# Mutations in a nanobody designed against a DUF1033 family protein

The target is a DUF1033 family protein from the Terrabacteria group.

Target sequence: MWTVTKIRADYEGWWLFSDWPENIVEKYQYQDFDDMFKHYQQLINQCKVQFDNYVTGKYNIYAFYNNCDMNYCEDCEEDLQIFYSFIVLQNNEVYYKLPIID

Starting nanobody (VHH), numbered sequentially along the chain: QVQLQESGGGLVQPGGSLRLSCAASGFISDNDILGWVRQAPGEGREWVSAIYVKDDAGYYADSVKGRFTIARDNVKNTLYLLMDSLKSDDTAVYYCARTKSRNISDPSRYDYWGQGTQVTVSS

The predicted pose of the binder on its target:
């Protein structure tokens, strides 16, 4: 079973801090890798157009963001950039082998 | 208030090992990130490693992954950096630092800093 999760957080999703699932805002489930990966590619390509910026990091995970989309961090006493990332799960475990999407 | 003091730096040959320590005093909360940042002469600060206090999970820059290990002793309130397979490129002043930001690889996000300890890797 494959799952694509969309994460909204004030950090890039590739850090995978232990509480990362609390930041899931969308989930998509698939039986086959091929169906999952086809939709994952579509989501990434749509976000490349939809957002002002993106960066890739660990495990080829994308983090998308818009200028000035900030959230105030009381502990930091500053505004932090909001990122949208996609984390893929294989049988409820993080899948680390995603390729870069052209 | 947080105070940080590094120790354990020194001169070591390539391929050698060192253990850095950072004594922390003051209040460290579960949501804090403790990290190591280094600065070579004439260069900017480079993030090296961090640990999430809540679960002691370690995070590493690609340049040190597999060679360095970050750890924490809750009883002594001490952060460690175990450095193995040292290279000349690892020569720098190493700082212990704290952030509350999850953007852990950006040195500008760290708000408390130690004075630094020199590590020199030379034959």
């Amino acid at each position: 079973m494959w799952t694509v999760t969309k994460i909204r957080a004030d950090y890039e999703g590739w850090w995978l801090f232990s509480d990362w699932p609390e930041n899931i805002v969308e989930k998509y489930q698939y039986q086959d890798f091929d169906d999952m990966f086809k939709h994952y590619q579509q989501l990434i390509n749509q976000c490349k157009v939809q957002f002002d910026n993106y960066v890739t990091g660990k495990y080829n995970i994308y983090a998308f963001y818009n200028n000035c989309d900030m959230n105030y961090c009381e502990d930091c006493e500053e505004d932090l950039q909001i990122f949208y990332s996609f984390i893929v799960l294989q049988n409820n475990e993080v899948y680390y082998k995603l390729p870069i999407i052209d | 208030q947080v105070q940080l003091q590094e120790s354990g730096g020194g001169l070591v040959q390539p391929g050698g090992s060192l253990r850095l320590s950072c004594a922390a005093s003051g209040f460290i909360s579960d949501n804090d990130i403790l990290g190591w940042v280094r600065q070579a002469p004439g260069e900017g600060r480079e993030w090296v490693s961090a640990i999430y206090v809540k679960d002691d999970a370690g995070y590493y820059a690609d340049s040190v992954k597999g060679r360095f290990t970050i750890a924490r002793d809750n009883v002594k309130n001490t952060l460690y950096l175990l450095m193995d397979s040292l290279k000349s490129d690892d020569t720098a002043v190493y700082y212990c630092a704290r952030t509350k930001s999850r953007n852990i690889s950006d040195p500008s996000r760290y708000d408390y800093w130690g004075q630094g300890t020199q590590v020199t890797v030379s034959s």

All structures and effects on binding described here come from computational prediction, not from laboratory measurement.

## Arg102 to Tyr

Changing the nanobody's Arg102 to Tyr makes predicted binding much weaker. This CDR3 arginine lies against the target's Tyr11 and Phe17 and forms a salt bridge with its Asp19. With tyrosine, the nanobody cannot be placed reliably on the target, so there are no new contacts to interpret. Arginine plausibly fits because it offers both a long surface for the aromatic rings and a positive tip for the acid. The starting design remains the parent sequence.

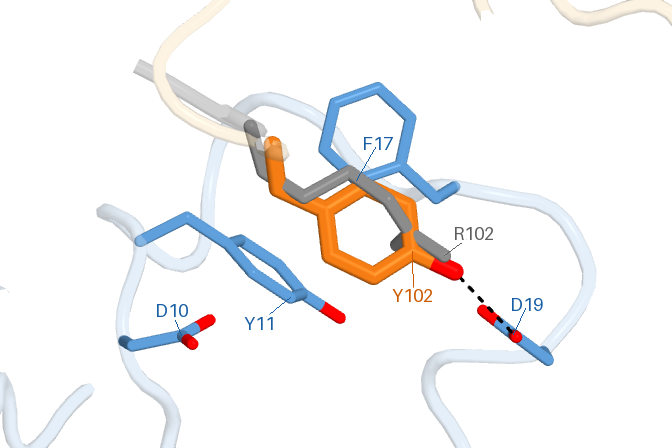
Arg102 to Tyr, with the old side chain in gray, the new one in orange, and target residues Asp10, Tyr11, Phe17 and Asp19 in blue. These views use one predicted model apiece and draw its polar contacts as dashes; the text follows the consensus of the predictions, so the two can differ.

## Tyr52 to Val

Predicted affinity rises when Tyr52 in CDR2 becomes Val. Both side chains rest against the target's Phe17, so the contacts alone do not explain the gain. One possibility is that compact valine keeps the hydrophobic contact while fitting the space more easily than a large ring. Val52 joins the parent sequence.

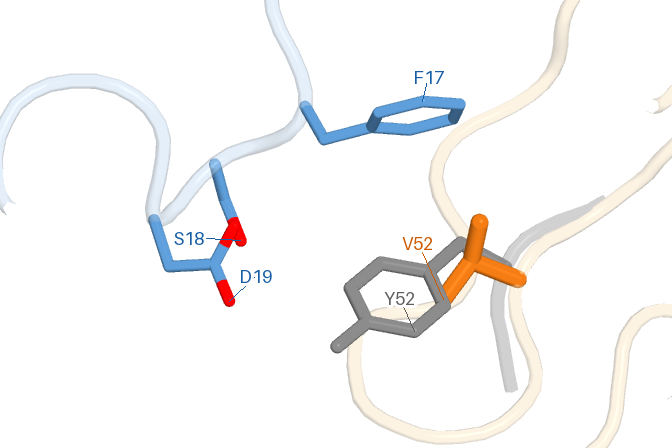
Tyr52 to Val, shown with target residues Phe17, Ser18 and Asp19.

## Asn31 to Lys

In CDR1, Asn31 to Lys gives stronger predicted binding. The parent's asparagine touches the target's Asp75 and hydrogen bonds to it. Lysine stays against the same residue but forms a salt bridge, a likely advantage beside a negatively charged loop residue. Elsewhere, the nanobody's Asn103 gains a hydrogen bond to the backbone of target Asp10. Lys31 is carried forward alongside Val52.

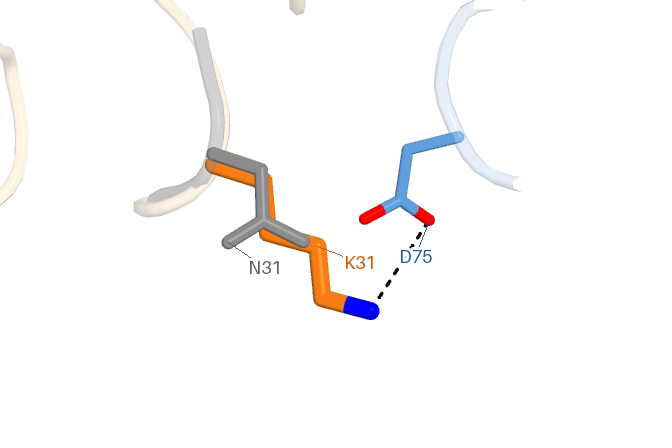
Asn31 to Lys, shown with the target's Asp75.

## Lys100 to Arg

The CDR3 mutation Lys100 to Arg leaves predicted affinity about the same. Either side chain sits against the target's Asp75 and Cys76. Both are long and positively charged, and arginine's broader head finds no additional partner, which fits the neutral result. The parent sequence keeps Lys100.

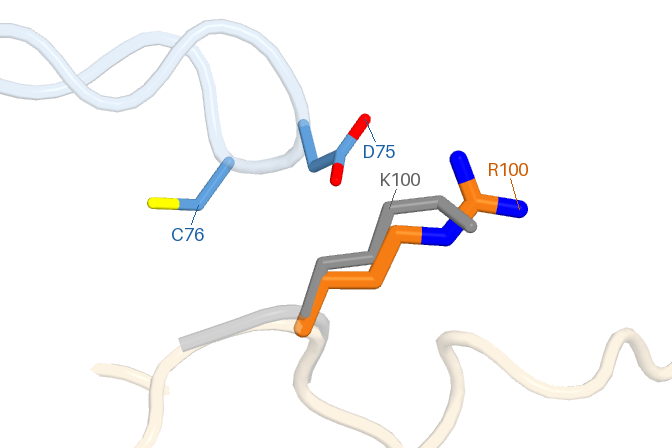
Lys100 to Arg beside target residues Asp75 and Cys76.

## Asn103 to Leu

Predicted binding is essentially unchanged by Asn103 to Leu in CDR3. Leucine cannot make asparagine's hydrogen bond to the backbone of target Asp10, and instead settles against the target's Tyr11 and Phe83. The nanobody's Arg109 also loses its close packing with target Glu78. The new hydrophobic contact may roughly balance these losses. Asn103 stays in the parent sequence.

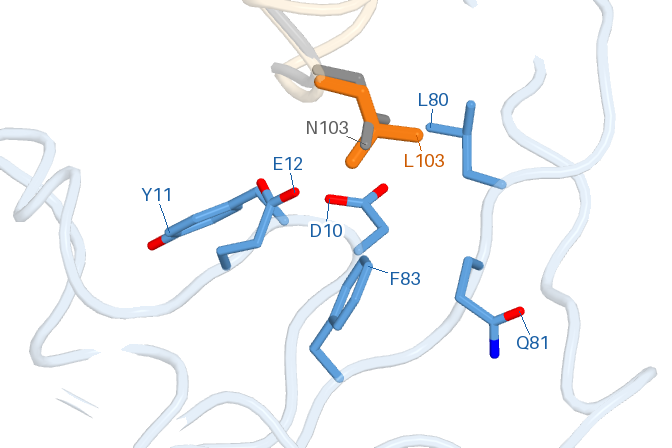
Asn103 to Leu among target residues Asp10, Tyr11, Glu12, Leu80, Gln81 and Phe83.

## Arg109 to Gln

With Arg109 to Gln, predicted affinity falls. This CDR3 arginine lies along Glu78, on a strand of the target, and forms a salt bridge with it. Glutamine still reaches Glu78, but offers only a hydrogen bond from an uncharged amide, probably a poor substitute for the charge pair. The bond between the nanobody's Asn103 and the target's Asp10 backbone disappears too. The mutation is not kept.

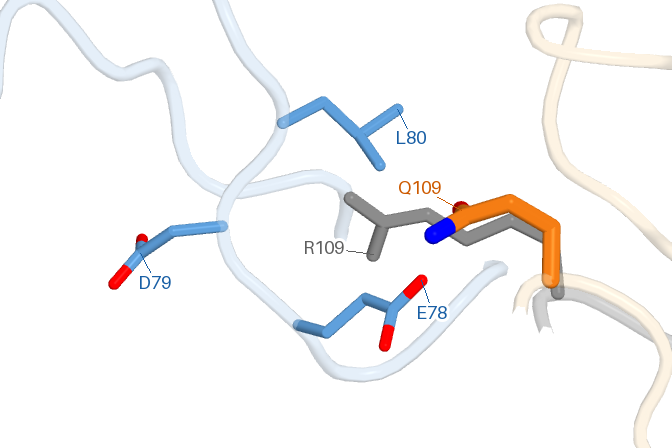
Arg109 to Gln, shown with target residues Glu78, Asp79 and Leu80.

## Tyr59 to Met

Tyr59 to Met, in CDR2, weakens predicted binding. Methionine touches the same target residues as tyrosine, Trp15 and Phe17, but a flexible chain may support those aromatic rings less well than a flat, rigid ring does. There are also losses in CDR3, where Asn103 no longer bonds to target Asp10 and Arg109 no longer rests against target Glu78. The parent sequence retains Tyr59.

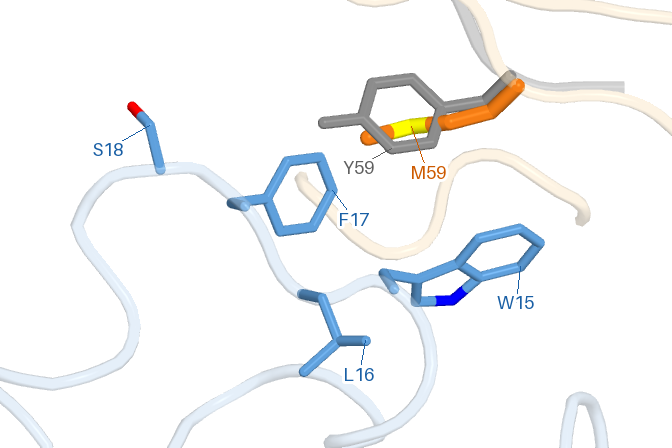
Tyr59 to Met beside the target's Trp15, Leu16, Phe17 and Ser18.

## Lys31 to Met

Predicted affinity falls sharply for Lys31 to Met. Lysine lies against the target's Asp75 and pairs with its charge, whereas methionine only grazes it. The nanobody's Asn103 again loses its bond to the target backbone. Since methionine is nearly as long as lysine but uncharged, the result suggests that this CDR1 position needs the charged tip and that reach alone is not enough. Lys31 stays.

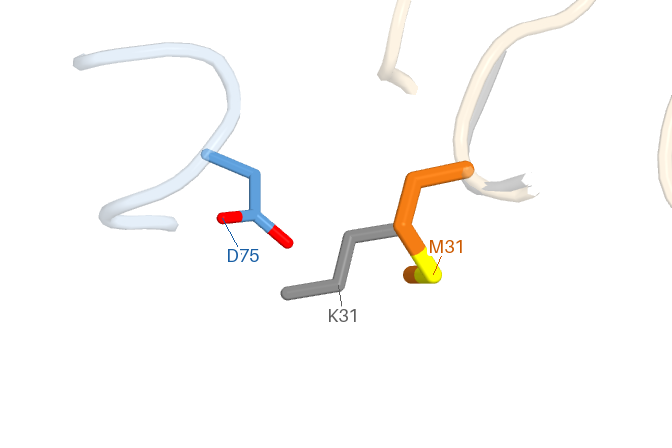
Lys31 to Met, shown with target residue Asp75.

## Ile104 to Val

The variant carrying Ile104 to Val has much weaker predicted binding. Isoleucine at this CDR3 position spans the target's Trp15 and Phe17, while valine reaches only Trp15. The hydrogen bond from the neighboring Asn103 to target Asp10 is also lost. Valine is just one carbon smaller, so the size of the effect points to a closely fitted hydrophobic contact. The parent sequence keeps Ile104.

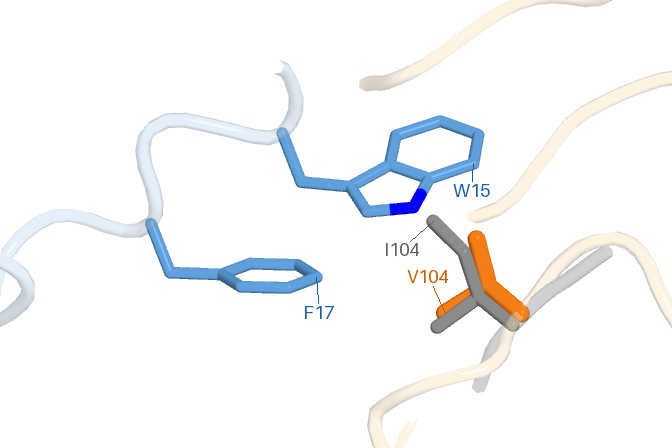
Ile104 to Val beside target residues Trp15 and Phe17.

## Val52 to Tyr

Val52 to Tyr restores the starting residue, now with Lys31 present, and predicted affinity falls steeply. Valine sits against the target's Phe17, but tyrosine makes only glancing contact with Phe17, Ser18 and Asp19. The nanobody's Ile33 comes into contact with Phe17, while its Lys31 loses packing with target Asp75 and its Asn103 loses the bond to target Asp10.

These scattered changes suggest that the bulky ring shifts how the nanobody sits. Both directions of the swap favor valine, which remains in the parent sequence.

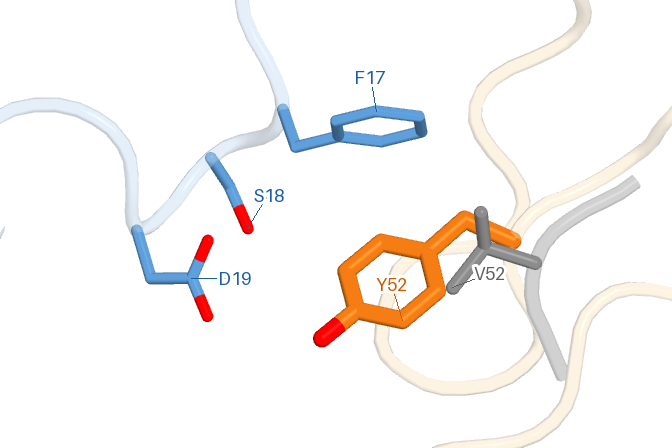
Val52 to Tyr, shown with the target's Phe17, Ser18 and Asp19.

## Gly58 to Ala

Gly58 to Ala in CDR2 has no appreciable effect on predicted binding. Neither residue makes a consistent contact with the target, so the added methyl group appears to be tolerated without contributing anything. Gly58 is retained.

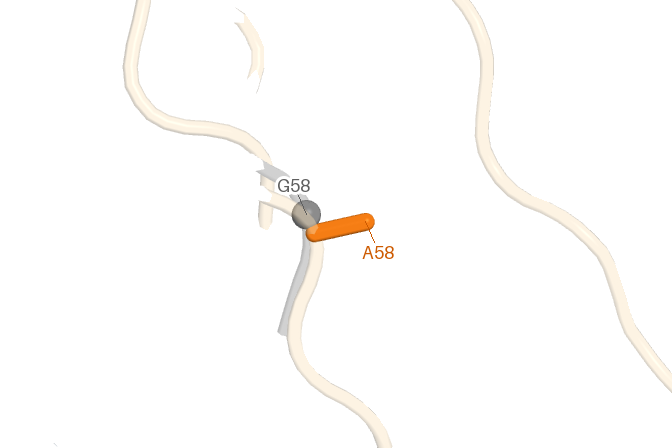
Gly58 to Ala, with no target residue near enough to be drawn.

## Arg109 to Asn

Predicted binding is far weaker after Arg109 to Asn. Arginine's salt bridge and packing with the target's Glu78 are gone, and the short asparagine hardly reaches that residue. Glutamine, which could still hydrogen bond to Glu78, costs less against the same parent sequence. Together, these variants suggest that both charge and length matter here. Arg109 stays.

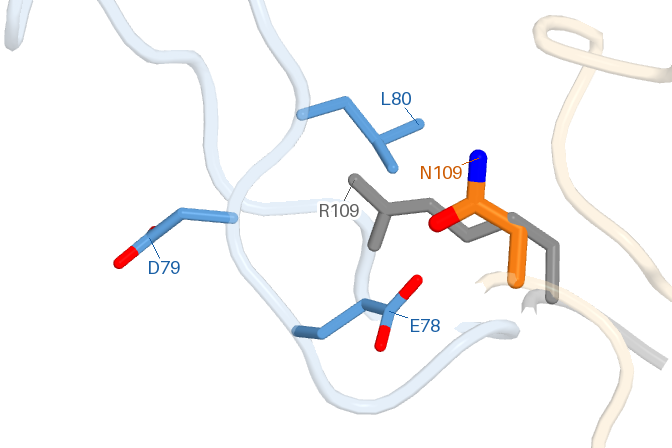
Arg109 to Asn, shown with target residues Glu78, Asp79 and Leu80.

## Ile104 to Trp

Ile104 to Trp brings a large fall in predicted affinity. The parent's isoleucine fits against the target's Trp15 and Phe17, but the variant yields no dependable bound arrangement, so its contacts are unknown. Tryptophan may simply be too large for the space. With the smaller valine also faring badly, this position seems to need a particular size and shape as well as hydrophobicity. The mutation is dropped.

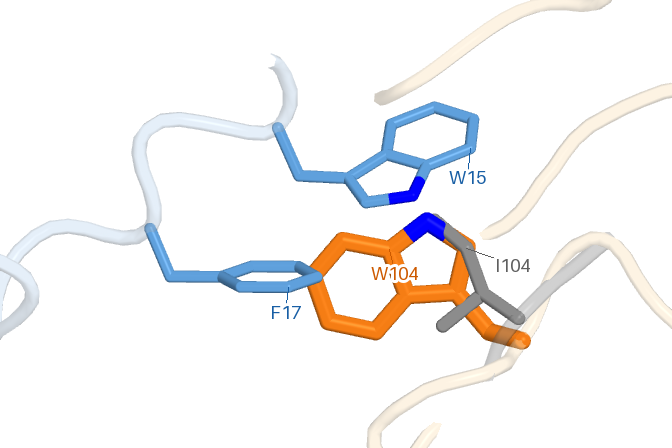
Ile104 to Trp, with the variant laid onto the parent's pose beside target residues Trp15 and Phe17.

## Asn103 to Gln

Predicted binding is stronger with Asn103 to Gln. Glutamine keeps the hydrogen bond to the backbone of target Asp10, adds one to the backbone of target Gln81, and lies against the target's Tyr11 and Leu80. Nearby, the nanobody's Ser101 also comes into contact with Leu80.

The extra methylene apparently lets the amide link separate stretches of the target chain. Leucine at this position trades hydrogen bonding for packing, whereas glutamine provides both. Gln103 enters the parent sequence with Lys31 and Val52.

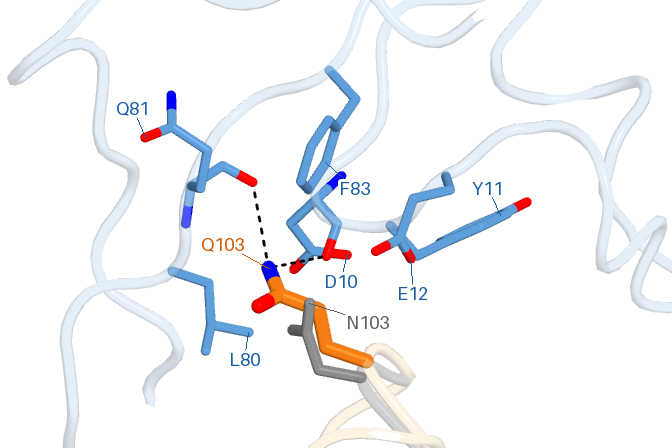
Asn103 to Gln among the target's Asp10, Tyr11, Glu12, Leu80, Gln81 and Phe83.

## Arg102 to Gln

For Arg102 to Gln, predicted affinity falls a long way. Glutamine preserves the contacts with the target's Tyr11 and Phe17 but cannot form the salt bridge to its Asp19. The adjacent Gln103 of the nanobody also loses contact with Tyr11. Both glutamine and tyrosine remove the positive charge at position 102 and both are costly, so pairing with Asp19 is probably a major part of arginine's contribution. Arg102 is kept.

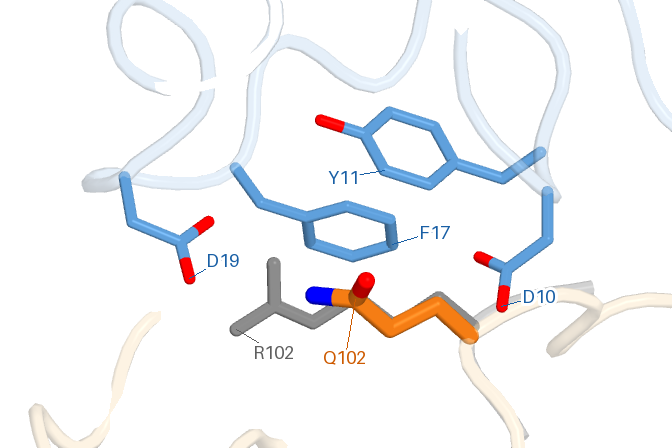
Arg102 to Gln, shown with target residues Asp10, Tyr11, Phe17 and Asp19.

## Asp111 to Lys

The charge reversal Asp111 to Lys in CDR3 leaves predicted binding roughly level. Aspartate has no lasting contact with the target, while lysine forms a salt bridge to target Glu78. The nanobody's Lys54 also gains a salt bridge to target Asp19, but its Lys65 ends up near the like-charged Lys58 of the target.

That repulsion may offset the gains, or the new bridges may add little because both acids already have arginine partners. The parent sequence keeps Asp111.

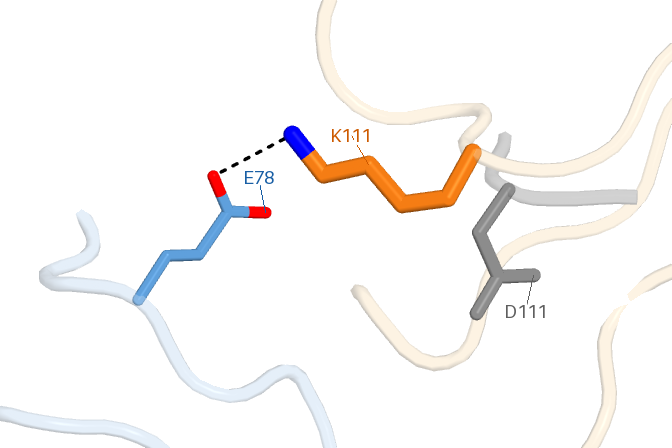
Asp111 to Lys, shown with the target's Glu78.

## Lys100 to Arg with Gln103 present

Repeated on the parent sequence that now contains Gln103, Lys100 to Arg again leaves predicted affinity about where it was. Arginine touches the target's Asp75 and Cys76 just as lysine does, so the change at position 103 seems to create no preference between them. Lys100 remains.

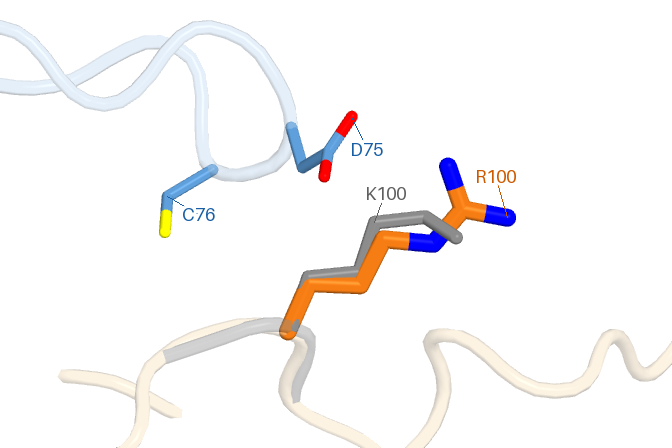
Lys100 to Arg, shown with the target's Asp75 and Cys76.

## The final design and what the target favors

The best design of the series combines Asn31 to Lys, Tyr52 to Val and Asn103 to Gln. Its predicted binding is much stronger than that of the starting nanobody, and its interface is modelled with confidence.

Final sequence: QVQLQESGGGLVQPGGSLRLSCAASGFISDKDILGWVRQAPGEGREWVSAIVVKDDAGYYADSVKGRFTIARDNVKNTLYLLMDSLKSDDTAVYYCARTKSRQISDPSRYDYWGQGTQVTVSS

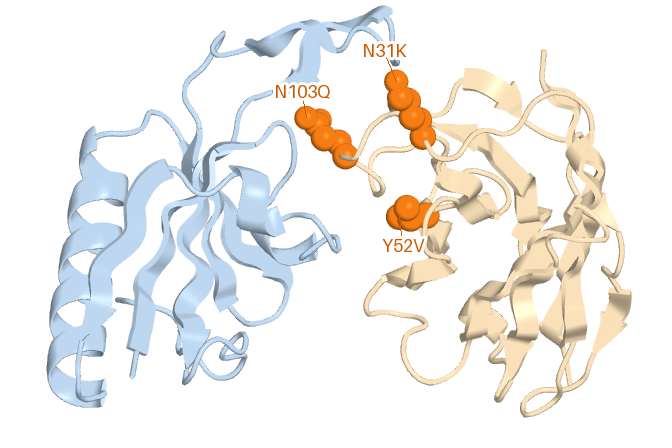
The whole final complex, with the target in pale blue, the nanobody in pale orange, and the side chains that differ from the start as orange spheres.

Around the target's Trp15 and Phe17, the predictions favor hydrophobic side chains of well-matched size: isoleucine at nanobody position 104, tyrosine at 59 and compact valine at 52. The nanobody's Trp47 and Ser105 also touch Trp15, its Asp55 bonds to target Ser18, and its Tyr60 backbone and Asp62 engage target Lys58, although no variant tests these positions.

For the target's acidic residues, the predictions favor long, positively charged partners on the nanobody: Lys31 for Asp75, Arg102 for Asp19 and Arg109 for Glu78. At position 103 they favor glutamine, which reaches the target backbone at Asp10 and Gln81 while touching the side chains nearby. Position 100 accepts lysine or arginine about equally.

To preserve predicted affinity, avoid neutral replacements at nanobody positions 31, 102 and 109, a bulky ring at 52, loss of the ring at 59, and either shrinking or enlarging Ile104. An extra positive charge at 111, facing an acid that is already paired, brings no clear predicted benefit.